# Shaping a minibinder for the RutC family protein HI_1627

Our target is HI_1627, a RutC family protein from Haemophilus influenzae. The site we will look at is made mostly of loops, with one face of a helix and a little strand alongside.

Here is the target: MTIQRILPSARLSEVSIHNNLAYFAGQVPELTIEQNAYEQTKEVLGLIDKLLAKIGSNKSNILTAQIFLADMKDYAQLNQAWDEWVDHVSPPSRATVEAKLADPHWKVEIVIIATC

And here is our starting minibinder, 93 residues long: GPKEEFERAEKEYLKQFRNLAKEIEKDLDLDDALRLVRALRDYYGGNPGYKKEAEDLMKKISPKGRKAVKNMAKAYIAYLKAKKAYEEALAAQ

This is the structural model for those sequences.
Amino acid sequence: MTIQRILPSARLSEVSIHNNLAYFAGQVPELTIEQNAYEQTKEVLGLIDKLLAKIGSNKSNILTAQIFLADMKDYAQLNQAWDEWVDHVSPPSRATVEAKLADPHWKVEIVIIATC
Amino acid sequence: GPKEEFERAEKEYLKQFRNLAKEIEKDLDLDDALRLVRALRDYYGGNPGYKKEAEDLMKKISPKGRKAVKNMAKAYIAYLKAKKAYEEALAAQ
Repeated sequence: MTIQRILPSARLSEVSIHNNLAYFAGQVPELTIEQNAYEQTKEVLGLIDKLLAKIGSNKSNILTAQIFLADMKDYAQLNQAWDEWVDHVSPPSRATVEAKLADPHWKVEIVIIATC
Repeated sequence: GPKEEFERAEKEYLKQFRNLAKEIEKDLDLDDALRLVRALRDYYGGNPGYKKEAEDLMKKISPKGRKAVKNMAKAYIAYLKAKKAYEEALAAQ
């Protein structure tokens, strides 16, 4: 099988794996939709950890993270949660940009690529 | 008008979401609670991809929790409709 699909649905797979590279769907907050960007980032990073574990990987194997913020004023809160979570020995490449997200309650969305 | 209807629907959706989150915490661990909430939004938002996962997780919660799911689903559907109508009204300006 050339591409492995993790948690597929009619619209998307949460993770697609090919040649030991795992491509993640964008992760968004589900429970913290009324909370600030710090709390929403913590939830999103927790979702990423759960998906990484499901594919036998971990945060040290993240190659890159693309971060979308609904408002760049939340950059410090994003970084507070990120710096508490990230593997400081093996941090991923990262880019952060502002974007209008699909739901107005989402302050953050994170897309990663990891090895597995 | 559309703005007022959107704001009213948003307040009701958030109220029902808070009640749902409180009720399912009693019966589900954090991972299952997150999966259920996501599956419900996708399913009632017109994406059938998580229907079975939502149904399976619903079996683990109390009748009170299942009622909270129904209330949140109704409010969420109304919220999406009101949001679309308001966005269309803004675009027509």

On the target, Leu31, Ile33 and Leu47 offer hydrophobic surface, while Glu14 and Glu30 supply negative charge. One loop presents Ser9, Ala10 and Arg11, and another presents His105.

Every structure and binding effect we discuss is computed, not measured. Each variant is built on the best design so far, the working design, and compared with it.

## 1. F17N and D31V

We begin with binder Phe17, in helix 1, which lies against target Leu31 and Ile33, and binder Asp31, in helix 2, which grazes target Lys50. Replacing them with asparagine and valine is expected to enhance affinity, so both replacements enter the working design.

Asn17 stays against Ile33 and hydrogen bonds to the backbone of target Glu30. Val31 nestles among Leu47, Lys50, Leu51 and Lys54 of the target helix, where leucines and lysine stems probably suit a nonpolar group better than a carboxylate. Either replacement could carry the gain.

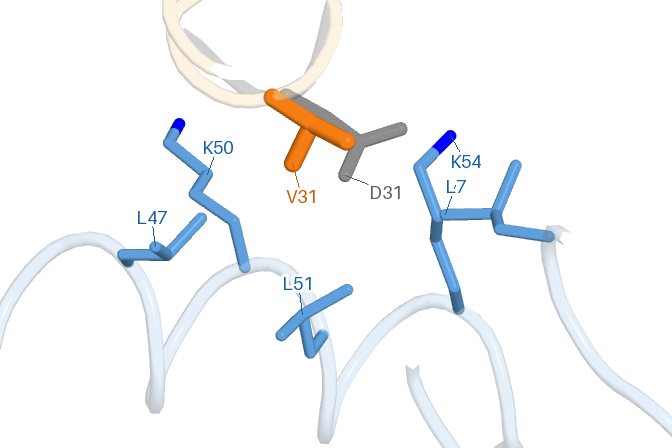
D31V, with the old binder laid onto the new pose, the old side chain gray, the new one orange, and target Leu7, Leu47, Lys50, Leu51 and Lys54 blue. Throughout, dashed lines are the polar contacts of just the one model drawn; the text follows the consensus of the predictions, so the two can differ.

## 2. A21M and Y79I

Binder Ala21, in helix 1, touches target Leu31, and binder Tyr79, in helix 4, rests against target His105. With methionine and isoleucine there, the variant comes out behind in the prediction, and we leave it.

Met21 reaches only the same leucine, while Ile79 makes no lasting contact. Binder Leu14 also loses His105, so poorer coverage of that histidine is a plausible cause.

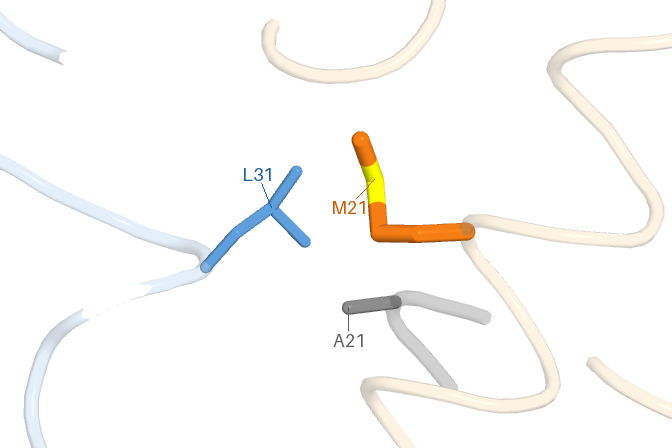
A21M beside target Leu31.

## 3. Y13L and Y50L

Now two binder tyrosines become leucines. Tyr13, in helix 1, contacts target Ile33 and His105. Tyr50, in helix 3, lies along target Ser9, Ala10 and Arg11, hydrogen bonding to the serine and the arginine's backbone. This variant is predicted to bind far more weakly and is dropped.

Leu13 only brushes His105, and Leu50 hardly reaches its loop. Leucine apparently cannot stand in for a long, flat ring at one or both positions.

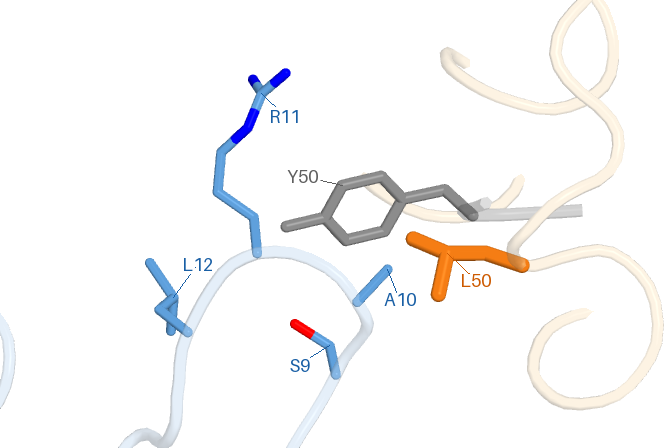
Y50L with target Ser9, Ala10, Arg11 and Leu12.

## 4. Y50G and Y79N

Here glycine replaces binder Tyr50 on the target's Ser9 loop, and asparagine replaces binder Tyr79 beside target His105. The pair is computed to be unfavorable, so the tyrosines stay.

Neither new residue holds a contact. Binder Arg35 gains a salt bridge to target Glu14, but that seems too little to offset the missing aromatic surfaces.

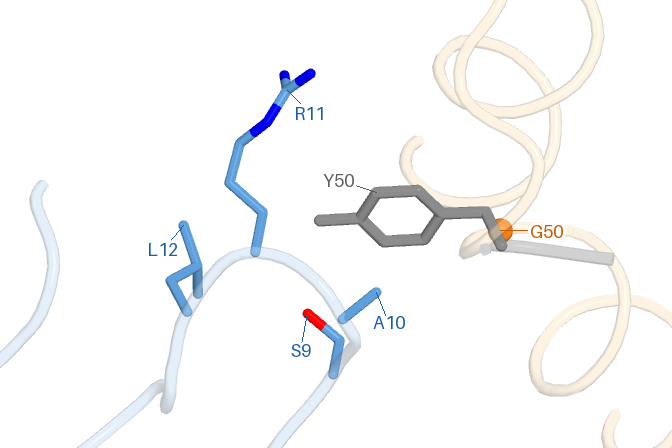
Y50G beside the target loop from Ser9 to Leu12.

## 5. R38N and Y79T

Binder Arg38, in helix 2, forms salt bridges with target Glu14 and Glu30. It becomes asparagine, while Tyr79, the partner of target His105, becomes threonine. The variant comes out far behind in the prediction, and we keep neither replacement.

Asn38 still touches Glu30 but has no charge to pair with it, and Thr79 falls out of contact. Taking a cation from this acidic patch probably adds to the cost of losing the ring.

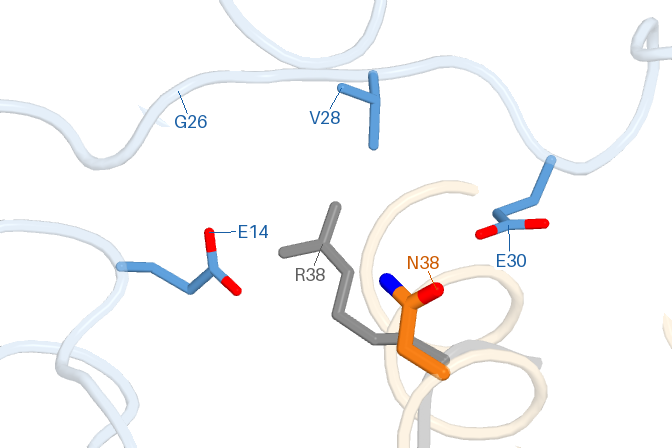
R38N among target Glu14, Gly26, Val28 and Glu30.

## 6. E25L and D42L

Next, two binder acids become leucines. Glu25, in helix 1, skims target Leu31, and Asp42, in helix 2, forms a salt bridge with target Arg11. The result is predicted to bind more tightly and becomes the working design.

Leu25 now settles against Leu31, whereas Leu42 scarcely meets Arg11. Covering the target's leucine may outweigh the lost salt bridges, which include the one from binder Arg38 to target Glu30.

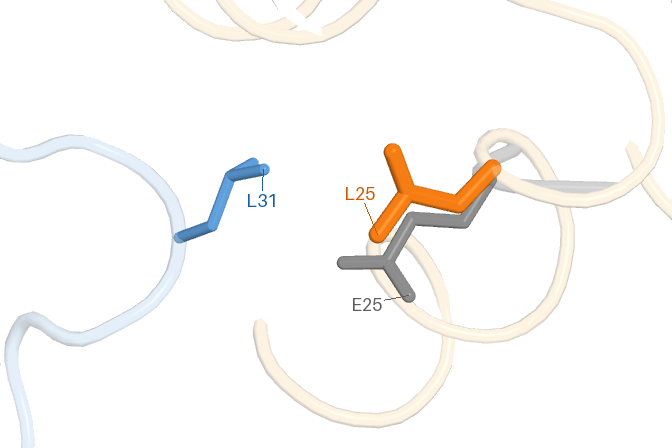
E25L next to target Leu31.

## 7. V37R and N47D

Binder Val37, in helix 2, sits against target Glu30 and Leu31, while Asn47, in a binder loop, lightly touches target Ala10 and Arg11. Arginine and aspartate in their places are expected to reduce affinity sharply, so the working design stands.

Yet both form salt bridges, Arg37 with Glu30 and Asp47 with Arg11. Meanwhile, binder Leu30 loses target Gly46 and Leu47. Perhaps the bulky arginine disturbs the seating of helix 2 by more than ion pairs can repay.

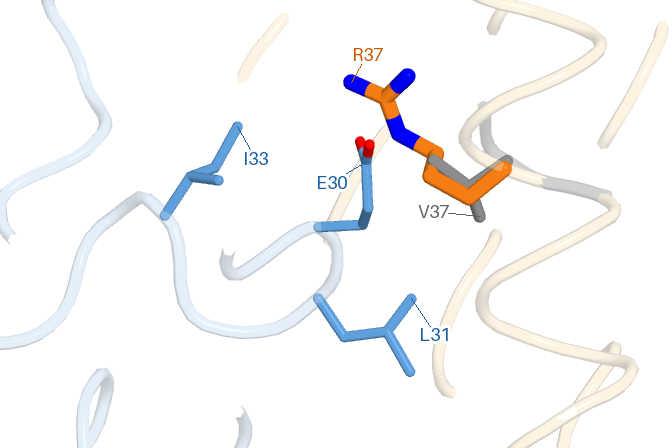
V37R with target Glu30, Leu31 and Ile33.

## 8. Y13M and N17L

Back in helix 1, binder Tyr13 and Asn17 both contact target Ile33, and Asn17 hydrogen bonds to the backbone of target Glu30. Methionine and leucine here are computed to be unfavorable, and we set them aside.

Leu17 keeps Ile33, but its side chain cannot hydrogen bond. Met13 leaves Ile33 and merely grazes target His105. Either the lost ring or the lost bond could be responsible.

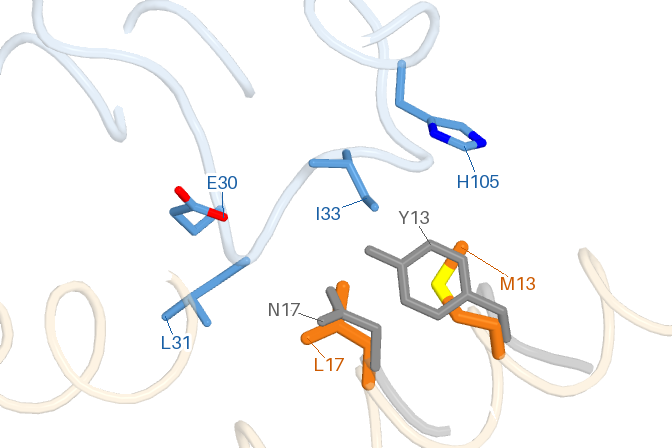
N17L and Y13M with target Glu30, Leu31, Ile33 and His105.

## 9. L34M and V37I

In helix 2, binder Leu34 and Val37 both lean on target Glu30 and Leu31, and Leu34 also reaches target Leu47. With methionine and isoleucine, the variant comes out ahead in the prediction, and we carry both forward.

Ile37 keeps valine's partners, Met34 keeps Glu30 and Leu47, and binder Ala33 now meets Leu31. Isoleucine's extra carbon may improve the fit without adding charge, though we cannot separate the two replacements.

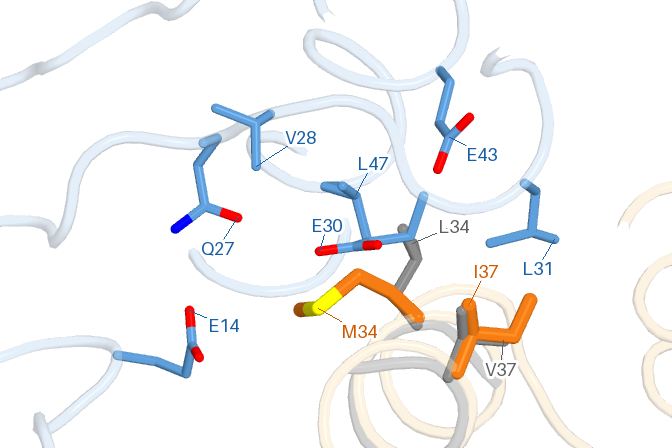
L34M and V37I with nearby target residues, including Glu30, Leu31 and Leu47.

## 10. V31H and A33V

Staying in helix 2, binder Val31 contacts target Lys50, Leu51 and Lys54, and binder Ala33 contacts target Leu31. Enlarging them to histidine and valine gives a variant predicted to bind much more weakly, which we discard.

His31 abandons the target helix for target Leu7, and Val33 hardly touches Leu31. Binder Tyr13 loses its contacts too, suggesting that extra bulk at one or both positions shifts the wider interface.

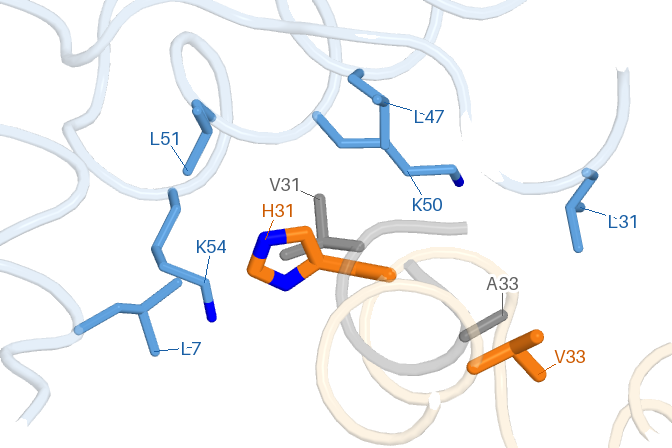
V31H and A33V with target Leu7, Leu31, Leu47, Lys50, Leu51 and Lys54.

## 11. R18F and Y50W

Binder Arg18, in helix 1, forms a salt bridge with target Glu34, and binder Tyr50 covers the target's Ser9 loop. Phenylalanine and tryptophan leave predicted affinity about the same, so the working design is unchanged.

Phe18 still touches Glu34, and Trp50 covers Ser9, Ala10 and Arg11 without tyrosine's hydrogen bonds. That suggests aromatic surface matters more here than the hydroxyl.

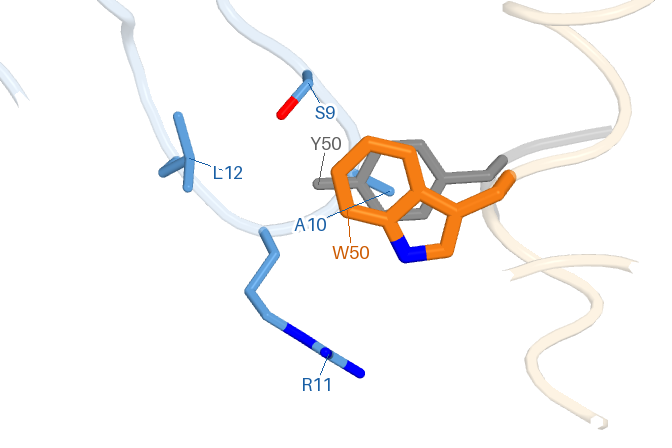
Y50W against target Ser9, Ala10, Arg11 and Leu12.

## 12. R18K and L30V

This time lysine replaces binder Arg18, the partner of target Glu34. Valine replaces Leu30 in binder helix 2, which touches target Leu31, Gly46 and Leu47. The variant comes out level in the prediction and is not adopted.

Lys18 meets Glu34 without a salt bridge, Val30 contacts target Leu47 and Lys50, and binder Asp29 pairs with target Lys50 and Lys54. These gains and losses may simply balance.

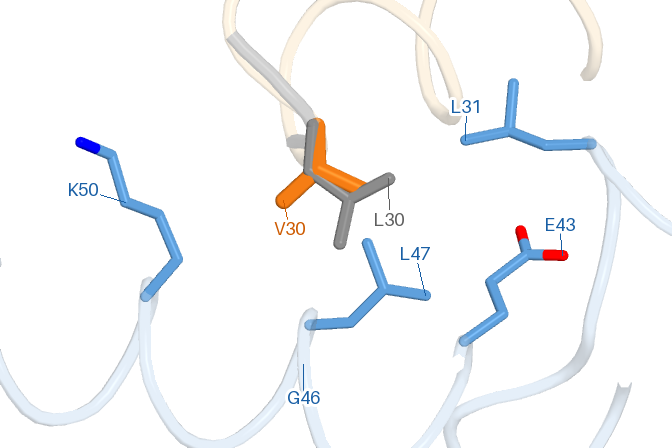
L30V with target Leu31, Glu43, Gly46, Leu47 and Lys50.

## 13. R18A and M34A

Now alanine replaces both binder Arg18, paired with target Glu34, and binder Met34, which lies against target Glu30 and Leu47. This is computed to be slightly favorable, and it becomes the working design.

Ala18 nearly loses Glu34, but Ala34 retains methionine's partners. Binder Arg35 gains hydrogen bonds to target Ser9 and the Leu7 backbone, plus a salt bridge to target Glu14. The small benefit may therefore be indirect.

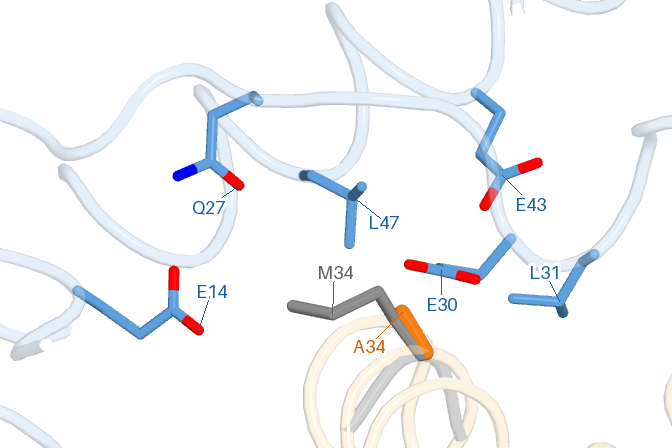
M34A with surrounding target residues, including Glu14, Glu30 and Leu47.

## 14. L25R and L30A

Binder Leu25 and Leu30 both touch target Leu31, with Leu30 extending to target Gly46 and Leu47. Changing them to arginine and alanine is expected to reduce affinity slightly, so we retain the leucines.

Arg25 still contacts Leu31, presumably through its nonpolar stem, while Ala30 only skims the surface. Thinner hydrophobic coverage could explain the modest cost, as could the hydrogen bonds lost by binder Arg35.

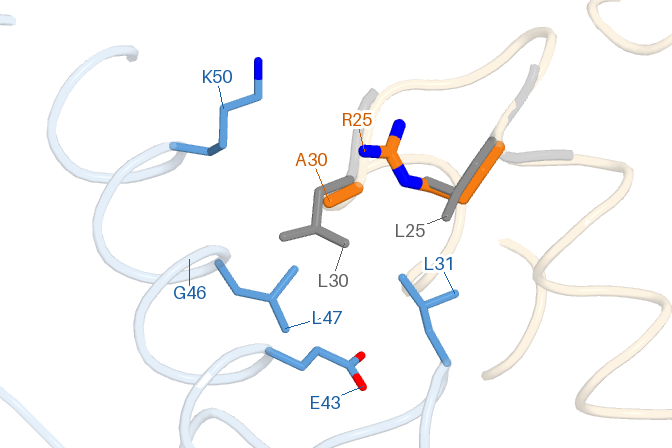
L30A and L25R with target Leu31, Glu43, Gly46, Leu47 and Lys50.

## 15. A34N and N47D

Binder Ala34, against target Glu30 and Leu47, becomes asparagine. Binder Asn47, just within reach of target Arg11, becomes aspartate. The computed effect is roughly neutral, and neither is carried forward.

Asn34 adds hydrogen bonds to target Glu43 and the Val28 backbone, and Asp47 pairs with Arg11. However, binder Arg35 and Arg38 lose their bonds to target Ser9, so we may just be trading polar contacts.

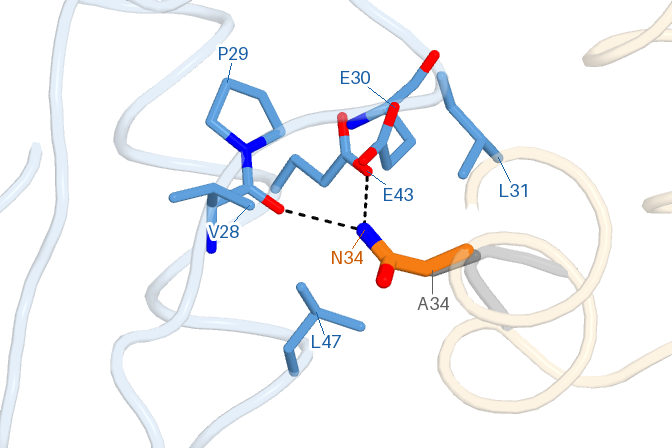
A34N with target Val28, Pro29, Glu30, Leu31, Glu43 and Leu47.

## 16. A34R and Y50I

Here arginine replaces binder Ala34 beside target Glu30 and Leu47, and isoleucine replaces binder Tyr50 on the target's Ser9 loop. The prediction puts this variant behind, and we keep the working design.

Arg34 gains a salt bridge to target Glu14 and a hydrogen bond to target Gln27, but Ile50 makes only glancing contact. The missing ring is a likely cause, consistent with the other variants at position 50.

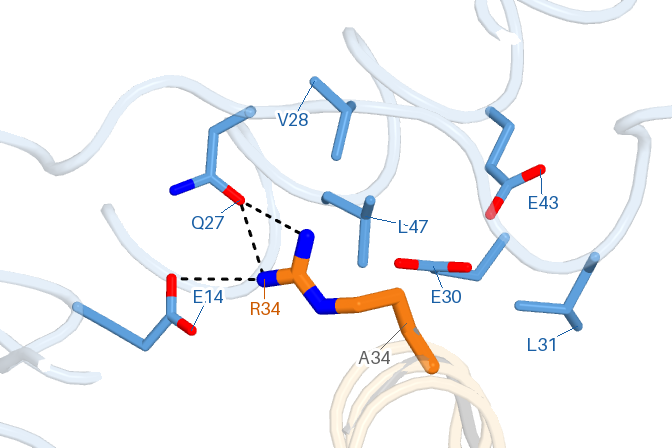
A34R among target residues including Glu14, Gln27, Glu30, Leu31 and Leu47.

## 17. N17K and Y79G

Binder Asn17 touches target Ile33 and bonds to the backbone of target Glu30, while binder Tyr79 rests on target His105. Lysine and glycine in their places are computed to be strongly unfavorable, and neither is kept.

Lys17 swaps the backbone bond for a salt bridge to Glu30, and Gly79 holds no contact. Binder Glu10, Tyr13 and Leu14 each lose some packing, so the pair may loosen helix 1.

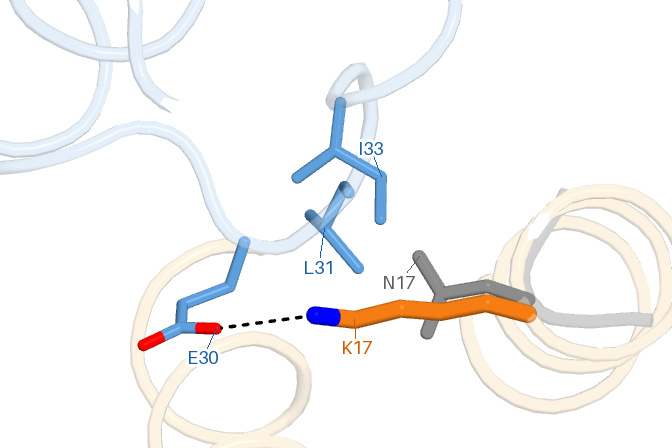
N17K with target Glu30, Leu31 and Ile33.

## What this target wants from a binder

Our best design is variant 13, which is predicted to bind far more tightly than the start and has a confidently modelled interface. Relative to the start, it carries F17N, R18A, E25L, D31V, L34A, V37I and D42L.

Here is its sequence: GPKEEFERAEKEYLKQNANLAKEILKDLDLVDAARLIRALRLYYGGNPGYKKEAEDLMKKISPKGRKAVKNMAKAYIAYLKAKKAYEEALAAQ

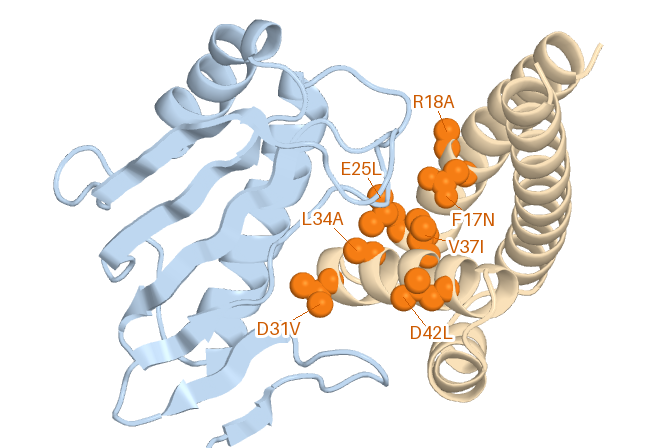
The whole final complex, with the target pale blue, the binder pale orange, and side chains that differ from the start as orange spheres.

Because replacements came in pairs, our lessons about single positions are inferences. The predictions favor a close nonpolar fit around target Leu31 and the target helix, supplied by binder Ala21, Leu25, Leu30, Val31, Ala33 and Ile37. They also favor aromatic rings on the target's loops: tyrosines at binder positions 13 and 79 for target His105, and tyrosine or tryptophan at position 50 for target Ser9 through Arg11.

For polar contacts, they favor binder Asn17 against the backbone of target Glu30, with binder Arg35, Arg38 and Arg41 facing target Glu14 and Glu30. Binder positions 18 and 34 are permissive, and alanine suffices at both.

The predictions argue against stripping the rings, removing the charge at binder position 38, or crowding positions 31, 33 and 37. And they give little reason to add a salt bridge at the expense of the packing around it.